The target is an ester cyclase, with this sequence: MAEDAKGLARRWFEEVWNKKREEAISEMFAEGREARGLPEPDSVIRGPEEFKKFYRVMVQTFPDLHVDLDDLIEEGDRVAVRWTATMTHLGDGLGYAPTKKALTLVGASFLRCEDGKIVEGVNFMDFTRLIGELKK

The site is a face of β-sheet with hydrophobic side chains and charged edges, bordered by a loop and the C-terminal helix. The binder is a 64-residue minibinder of two helices joined by a loop, and it starts as: MEDNDDEFIEFAIRQIFSNLKLLIRFFEENKSNGGFSPSKLIRIFEIAQDVQQEQVKEFIEILK

Backbone model:
């Protein structure tokens, strides 16, 4: 029966980012819908195929990317997630030569869900910290 | 050094400002469409503020 929004959010981060199942993006992110704030606050990703492009850059750059969910707040179809990502800079997908630094990124994702899929995502992340570490 | 610092400072400012725009949009949509209760909304603003605080800390470190 229906997976609640909290459950879908947990499954999204686990399947997409922790298990790195690229096909999970098409399974859980609705066609023609928007994810905002990835990687930059003004960025808009429309649909699963555009998300996969962003995803591939991140996984190439940080092959060991792992996301822990620190808090989840659910109301009806909506879930707010505070997360902490840990990673090692091993690829050049963001345009900087690999530094091999261990990095931590804190962020939040605010998701709306319909019919078992994410239909809107608004993301806040400490991208300044991430880029600052890669430039060193 | 000045050019690289200036460029990164501008980037950091843009990130902070743009994240605030996203937060405003989220709040407006929550009021319009029926969403999180007031107590949960407070917790959500605390989460968003915490993320913004991390960005501000990095910006301050750049200026030192």
């Amino acid at each position: 029966m229906a997976e609640d929004a909290k459950g879908l959010a947990r499954r999204w981060f686990e399947e997409v980012w922790n298990k790195k199942r690229e096909e999970a993006i098409s399974e859980m992110f609705a066609e023609g819908r928007e994810a905002r704030g990835l990687p930059e606050p003004d960025s808009v990703i429309r649909g699963p195929e555009e998300f996969k492009k962003f995803y591939r850059v991140m996984v190439q750059t940080f092959p060991d990317l792992h996301v822990d969910l620190d808090d989840l707040i659910e109301e009806g179809d909506r879930v707010a997630v505070r997360w902490t990502a840990t990673m090692t800079h091993l690829g050049d997908g963001l345009g900087y030569a690999p530094t091999k630094k261990a990095l931590t990124l804190v962020g939040a994702s605010f998701l709306r869900c319909e019919d078992g899929k994410i239909v809107e995502g608004v993301n806040f992340m400490d991208f300044t910290r991430l880029i600052g570490e890669l430039k060193k | 050094m000045e050019d690289n610092d200036d460029e990164f400072i501008e980037f950091a400012i843009r990130q902070i400002f743009s994240n605030l725009k996203l937060l405003i949009r989220f709040f407006e949509e929550n009021k319009s469409n029926g969403g999180f209760s007031p107590s949960k909304l407070i917790r959500i603003f605390e989460i968003a503020q915490d993320v913004q605080q991390e960005q501000v800390k990095e910006f301050i470190e750049i200026l030192k």

All structures and outcomes here are computed, not measured. Each design is compared with the template, the best binder up to that point, from which it is made.

## Design 1: F8L and L22F

In the binder's first helix, Phe8 rests on target Ile131, Gly132 and Lys135, and Leu22 on target Arg36, Val122 and Phe124. Against the template, the variant is predicted to bind far more weakly. No reliable pose emerges; lost aromatic surface or crowding by the new ring could be responsible.

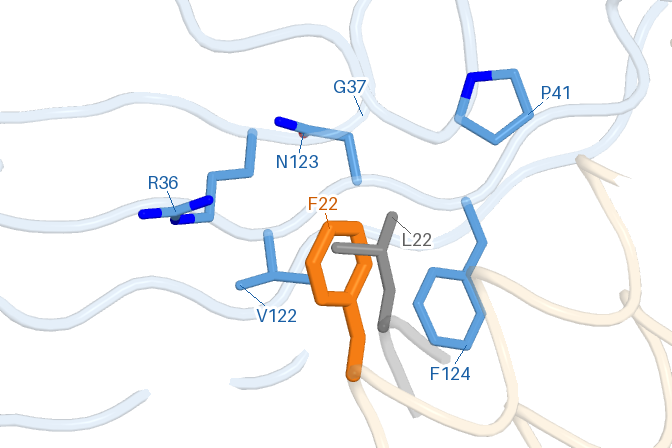
L22F near target Arg36, Val122 and Phe124, with the old side chain gray, the new one orange and target residues blue. Dashes in these pictures mark polar contacts in a single prediction; the description keeps to bonds found in a majority of the models.

## Design 2: S18T and F36A

Binder Ser18 touches target Pro41 and hydrogen-bonds to Asp42, while binder loop residue Phe36 covers target Ile73, Glu74, Glu75, Arg78 and Val79. The swaps produce much looser predicted binding. The binder's placement is uncertain, plausibly because alanine cannot cover that broad patch.

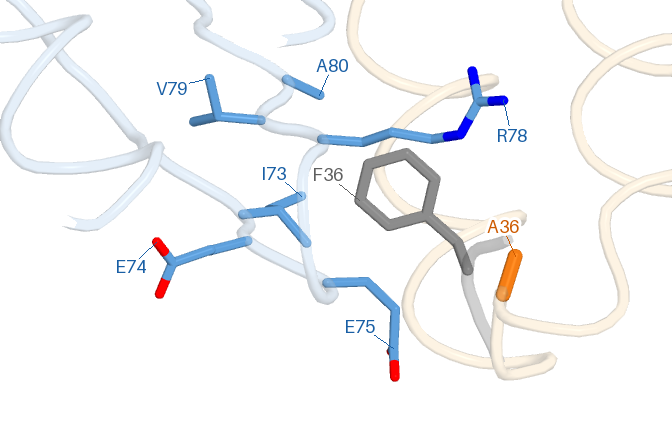
F36A, overlaid on the template's pose, near target Ile73, Glu75 and Arg78.

## Design 3: F8S and Q55K

Binder Phe8 lies on the target's terminal helix; binder Gln55 contacts target Asp126 and hydrogen-bonds to the Met125 backbone. The pair is a predicted loss for binding. New contacts are unresolved, but either swap could loosen this end of the interface.

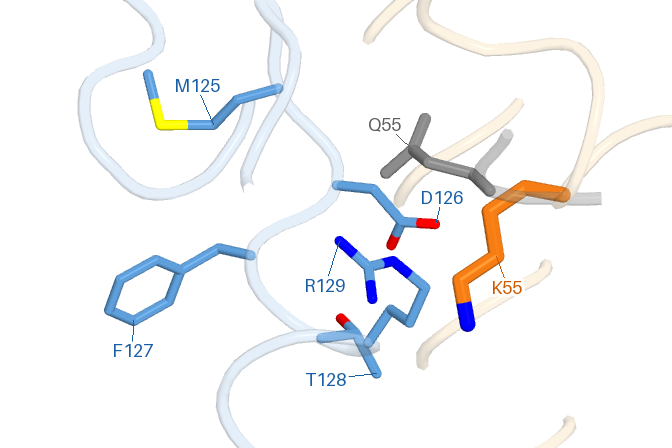
Q55K beside target Met125 through Arg129.

## Design 4: Q15L and F36L

Leucines replace binder Gln15, which touches target Pro41, and binder Phe36, on the patch around target Ile73. This binder is expected to underperform the template badly. It has no dependable pose, and leucine may be a poor substitute for a flat ring.

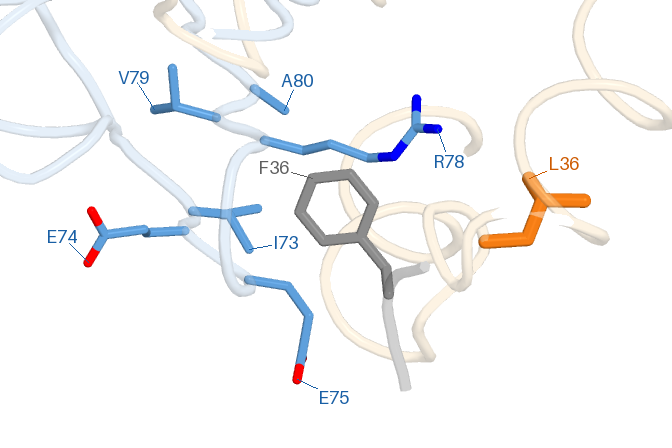
F36L, superimposed on the template's pose, near target Ile73, Glu75 and Val79.

## Design 5: Q15L and N33K

Binder Gln15, on target Pro41, now changes with binder Asn33, which grazes target Arg78. Relative to the template, modelled binding is far weaker. Contacts cannot be assigned, although a second large loss involving Q15L casts suspicion on that swap.

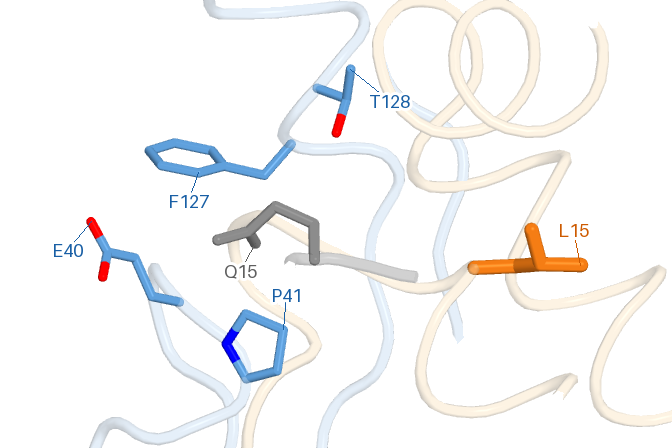
Q15L, placed in the template's pose, near target Pro41 and Phe127.

## Design 6: F11E and G34L

Binder Phe11 sits against target Phe127 and Ile131, and Gly34 in the binder's loop skims target Arg78. These swaps give looser computed binding. The pose is unclear, but a carboxylate would probably suit those hydrophobic neighbours poorly.

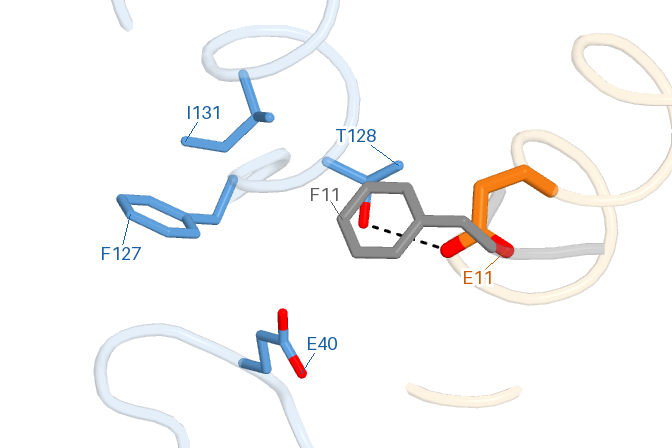
F11E beside target Phe127 and Ile131.

## Design 7: F36K and S37K

In the binder's loop, Phe36 covers the target's Ile73 patch and the Ser37 backbone hydrogen-bonds to target Glu75. The lysines are a large predicted loss for binding. No convincing complex results, suggesting that positive charge near the target's glutamates cannot replace aromatic packing.

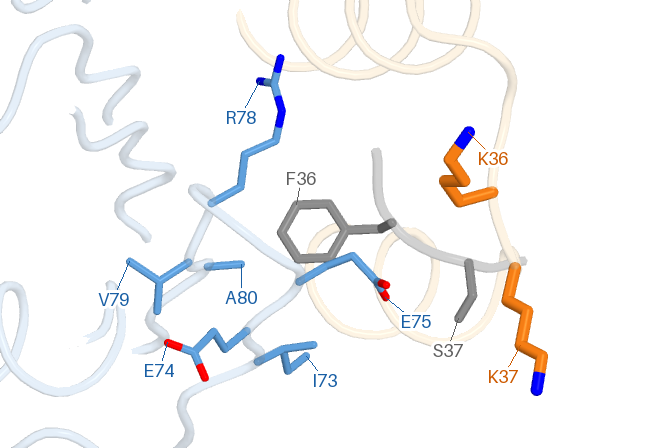
F36K and S37K, overlaid on the template's pose, near target Ile73, Glu74 and Glu75.

## Design 8: F26L and G35P

Binder Phe26, in the first helix, meets target Phe110; binder Gly35 lightly touches target Glu75 and Arg78. The variant is predicted to underperform the template. With no settled pose, lost ring contact and a constrained loop are both possible causes.

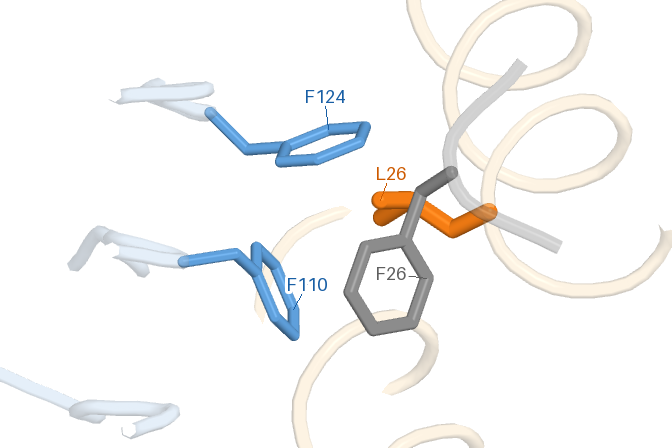
F26L beside target Phe110 and Phe124.

## Design 9: N33Y and V51R

Binder Asn33 brushes target Arg78, while Val51, in the binder's second helix, nestles against target Gly107, Phe124 and Met125. This variant is expected to bind far more weakly than the template. Its geometry is uncertain, but arginine is probably too long and polar for valine's place.

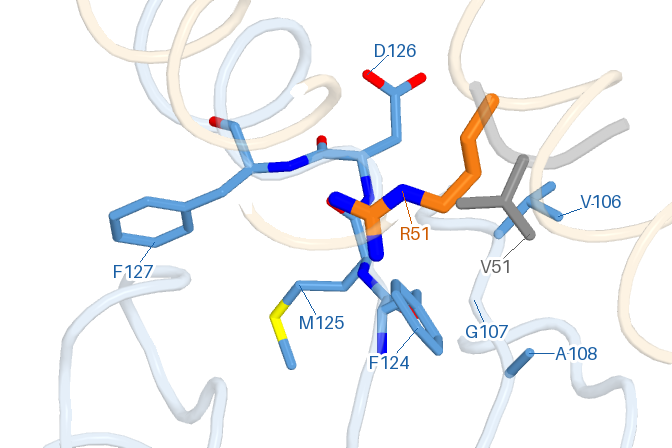
V51R, placed in the template's pose, near target Gly107, Phe124 and Met125.

## Design 10: Q15T and L23I

Binder Gln15 and Leu23 contact target Pro41 and Phe124, respectively. Swapping both produces much looser modelled binding. No trustworthy pose is found; both replacements are β-branched and may fit the first helix less well.

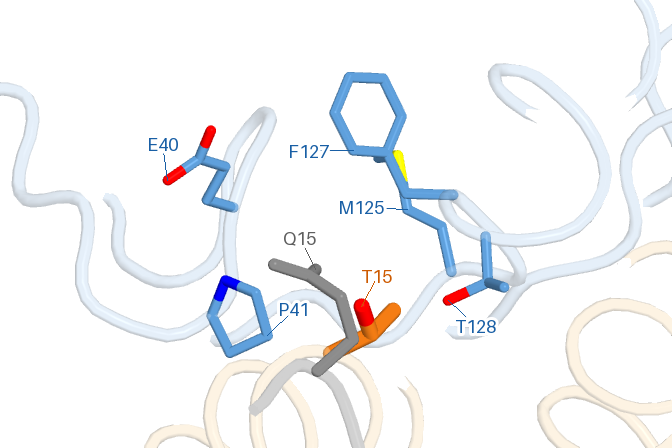
Q15T, superimposed on the template's pose, near target Pro41 and Phe127.

## Design 11: A12P

Binder Ala12 makes only glancing contact with target Thr128. Proline here is a predicted loss for binding. The complex is poorly defined, probably because proline lacks a backbone amide hydrogen and disrupts the first helix.

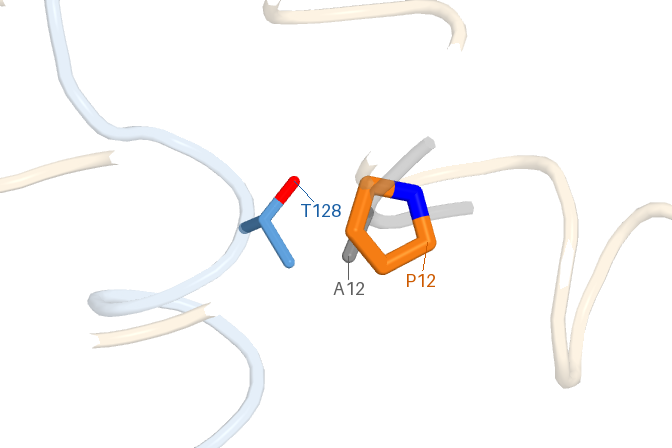
A12P beside target Thr128.

## Design 12: E54K and I62F

In the binder's second helix, Glu54 grazes target Asp126, and Ile62 has no consistent partner. The variant is predicted to outbind the template and replaces it. Lys54 lies against target Val106, though near the like-charged Arg82, while binder Phe62 finds no lasting contact. Binder Phe11 shifts from target Ile131 to Pro41. Removing an acid near target Asp126 may help, but neither swap is isolated.

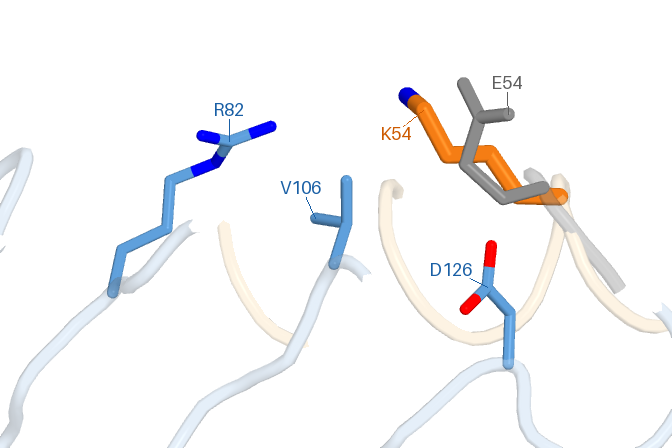
E54K among target Arg82, Val106 and Asp126.

## Design 13: G35D and Q55N

Binder Gly35 skims target Glu75 and Arg78; binder Gln55 now touches target Asp126 and hydrogen-bonds to Thr128. Variant and template are predicted to bind about equally, so the template stays. Asp35 forms a salt bridge with target Arg78 but approaches Asp77, and Asn55 hydrogen-bonds to the target backbone at Met125 and Phe127 through Arg129. Binder Ser37 loses its backbone bond to target Glu75, so gains and costs may cancel.

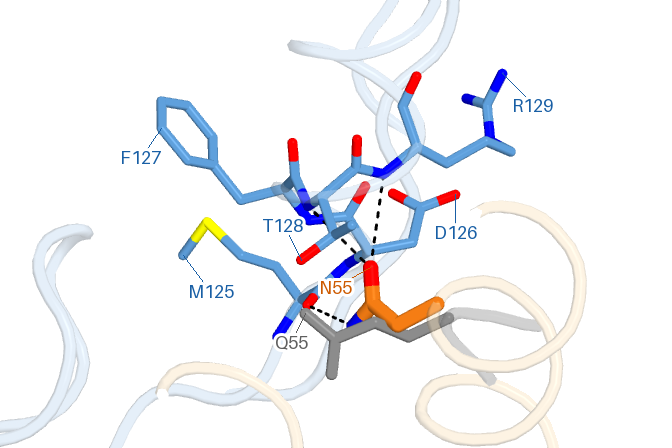
Q55N beside target Met125 through Arg129.

## Design 14: A48G

Binder Ala48 scarcely reaches target Phe110. Glycine produces far looser predicted binding. There is no credible pose, and so slight a contact hardly explains the loss; glycine may destabilize the second helix.

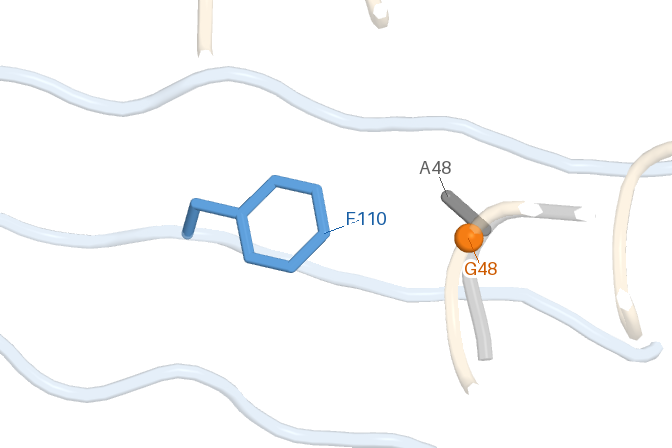
A48G beside target Phe110.

## Design 15: F8Y and K54R

Binder Phe8 lies along target Thr128, Ile131, Gly132 and Lys135, and binder Lys54 against target Val106. The pair is a predicted gain for binding and enters the template. Tyr8 keeps those contacts and hydrogen-bonds to the target Thr128 backbone, while Arg54 additionally reaches target Asp126. Either may help by adding a polar partner without sacrificing packing.

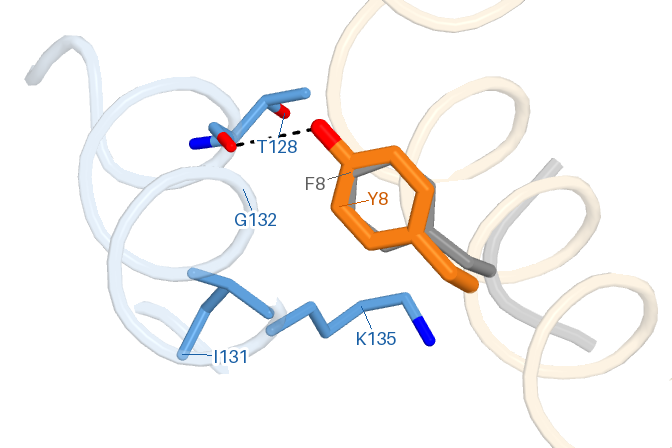
F8Y against target Thr128, Ile131, Gly132 and Lys135.

## Design 16: Q55N

Binder Gln55, now touching target Met125 and Asp126 and hydrogen-bonded to Thr128, changes alone. This binder is computed to outbind the template and succeeds it. Asn55 bonds to the backbone of target Met125, Phe127 and Thr128, so the shorter amide seems better placed at the start of the target's helix. In design 13, G35D or the different background may have masked this benefit.

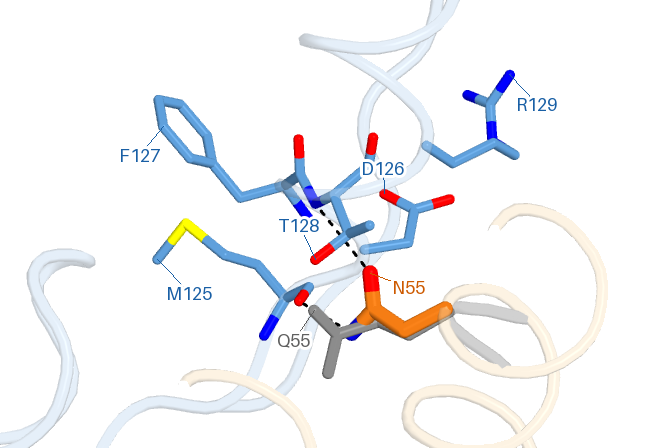
Q55N near target Met125, Phe127 and Thr128.

## Design 17: L23T and I47G

Binder Leu23 rests on target Phe124, and Ile47, in the binder's second helix, on target Arg82. Against the template, predicted binding is far weaker. Both smaller residues hardly reach their partners, and binder Leu22 and Arg25 lose their packing against target Arg36. Reduced hydrophobic surface and less stable helices are likely causes.

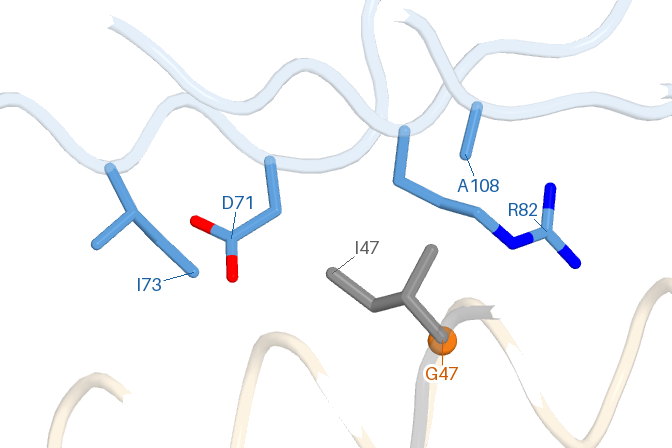
I47G near target Asp71, Ile73 and Arg82.

## Design 18: N19Q and I47M

Binder Asn19 touches target Phe124, and binder Ile47 touches target Arg82. The swaps produce tighter predicted binding and are carried forward. Gln19 retains its contact and hydrogen-bonds to the target Met125 backbone, while Met47 spreads over target Asp71, Ile73, Ala80, Val81 and Arg82. Extra reach plausibly helps at either position.

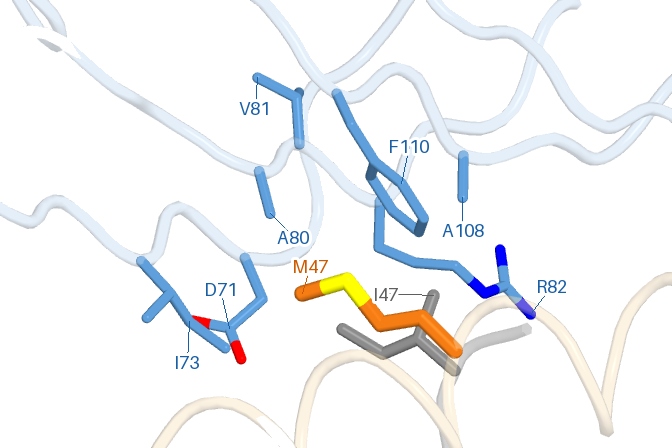
I47M against target Asp71, Ile73, Ala80, Val81 and Arg82.

## Design 19: N30S and F36I

Binder Asn30 has no regular target contact, whereas binder Phe36 covers target Ile73, Glu75, Arg78 and Val79. The variant is expected to fall far short of the template. Ile36 retains only target Glu75, to which binder Ser37 loses its hydrogen bonds. The ring therefore appears to seat the loop.

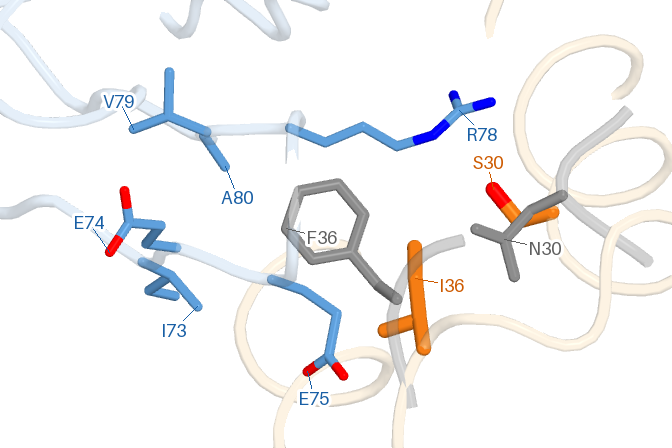
F36I and N30S, with target Ile73, Glu75, Arg78 and Val79.

## The final binder and what the target favors

The best binder is design 18, predicted to bind far better than the start. It carries F8Y, N19Q, I47M, E54R, Q55N and I62F: MEDNDDEYIEFAIRQIFSQLKLLIRFFEENKSNGGFSPSKLIRIFEMAQDVQQRNVKEFIEFLK

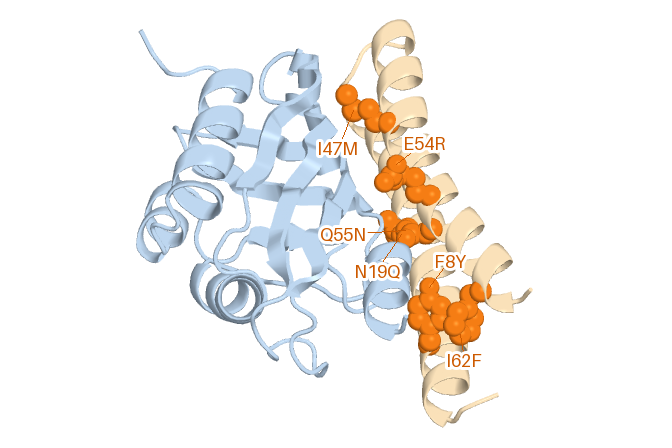
The final complex, with the target pale blue, the binder pale orange and side chains that differ from the start as orange spheres.

The predictions favor hydrophobic cover for the target's sheet, supplied by binder Leu22, Leu23, Phe26, Ile44, Met47 and Val51. They also favor aromatic residues at binder positions 8 and 11, against the target's terminal helix, and at 36 in the loop. Every design replacing Phe36 fares far worse, although each includes another swap.

Polar side chains are favored where they reach exposed target backbone. Binder Asn55 is the clearest case, while Tyr8 and Gln19 have support only from paired swaps. Binder Gln15, which finally bonds to the target Pro39 backbone, also seems worth keeping. At the rim, the final model pairs binder Lys40, Arg43 and Arg54 with target Glu75, Asp71 and Asp126, respectively.

The predictions disfavor proline or glycine within the helices, even where contact is slight. They also go against designs that shrink hydrophobic contacts or put charge at binder positions 11, 36 or 51.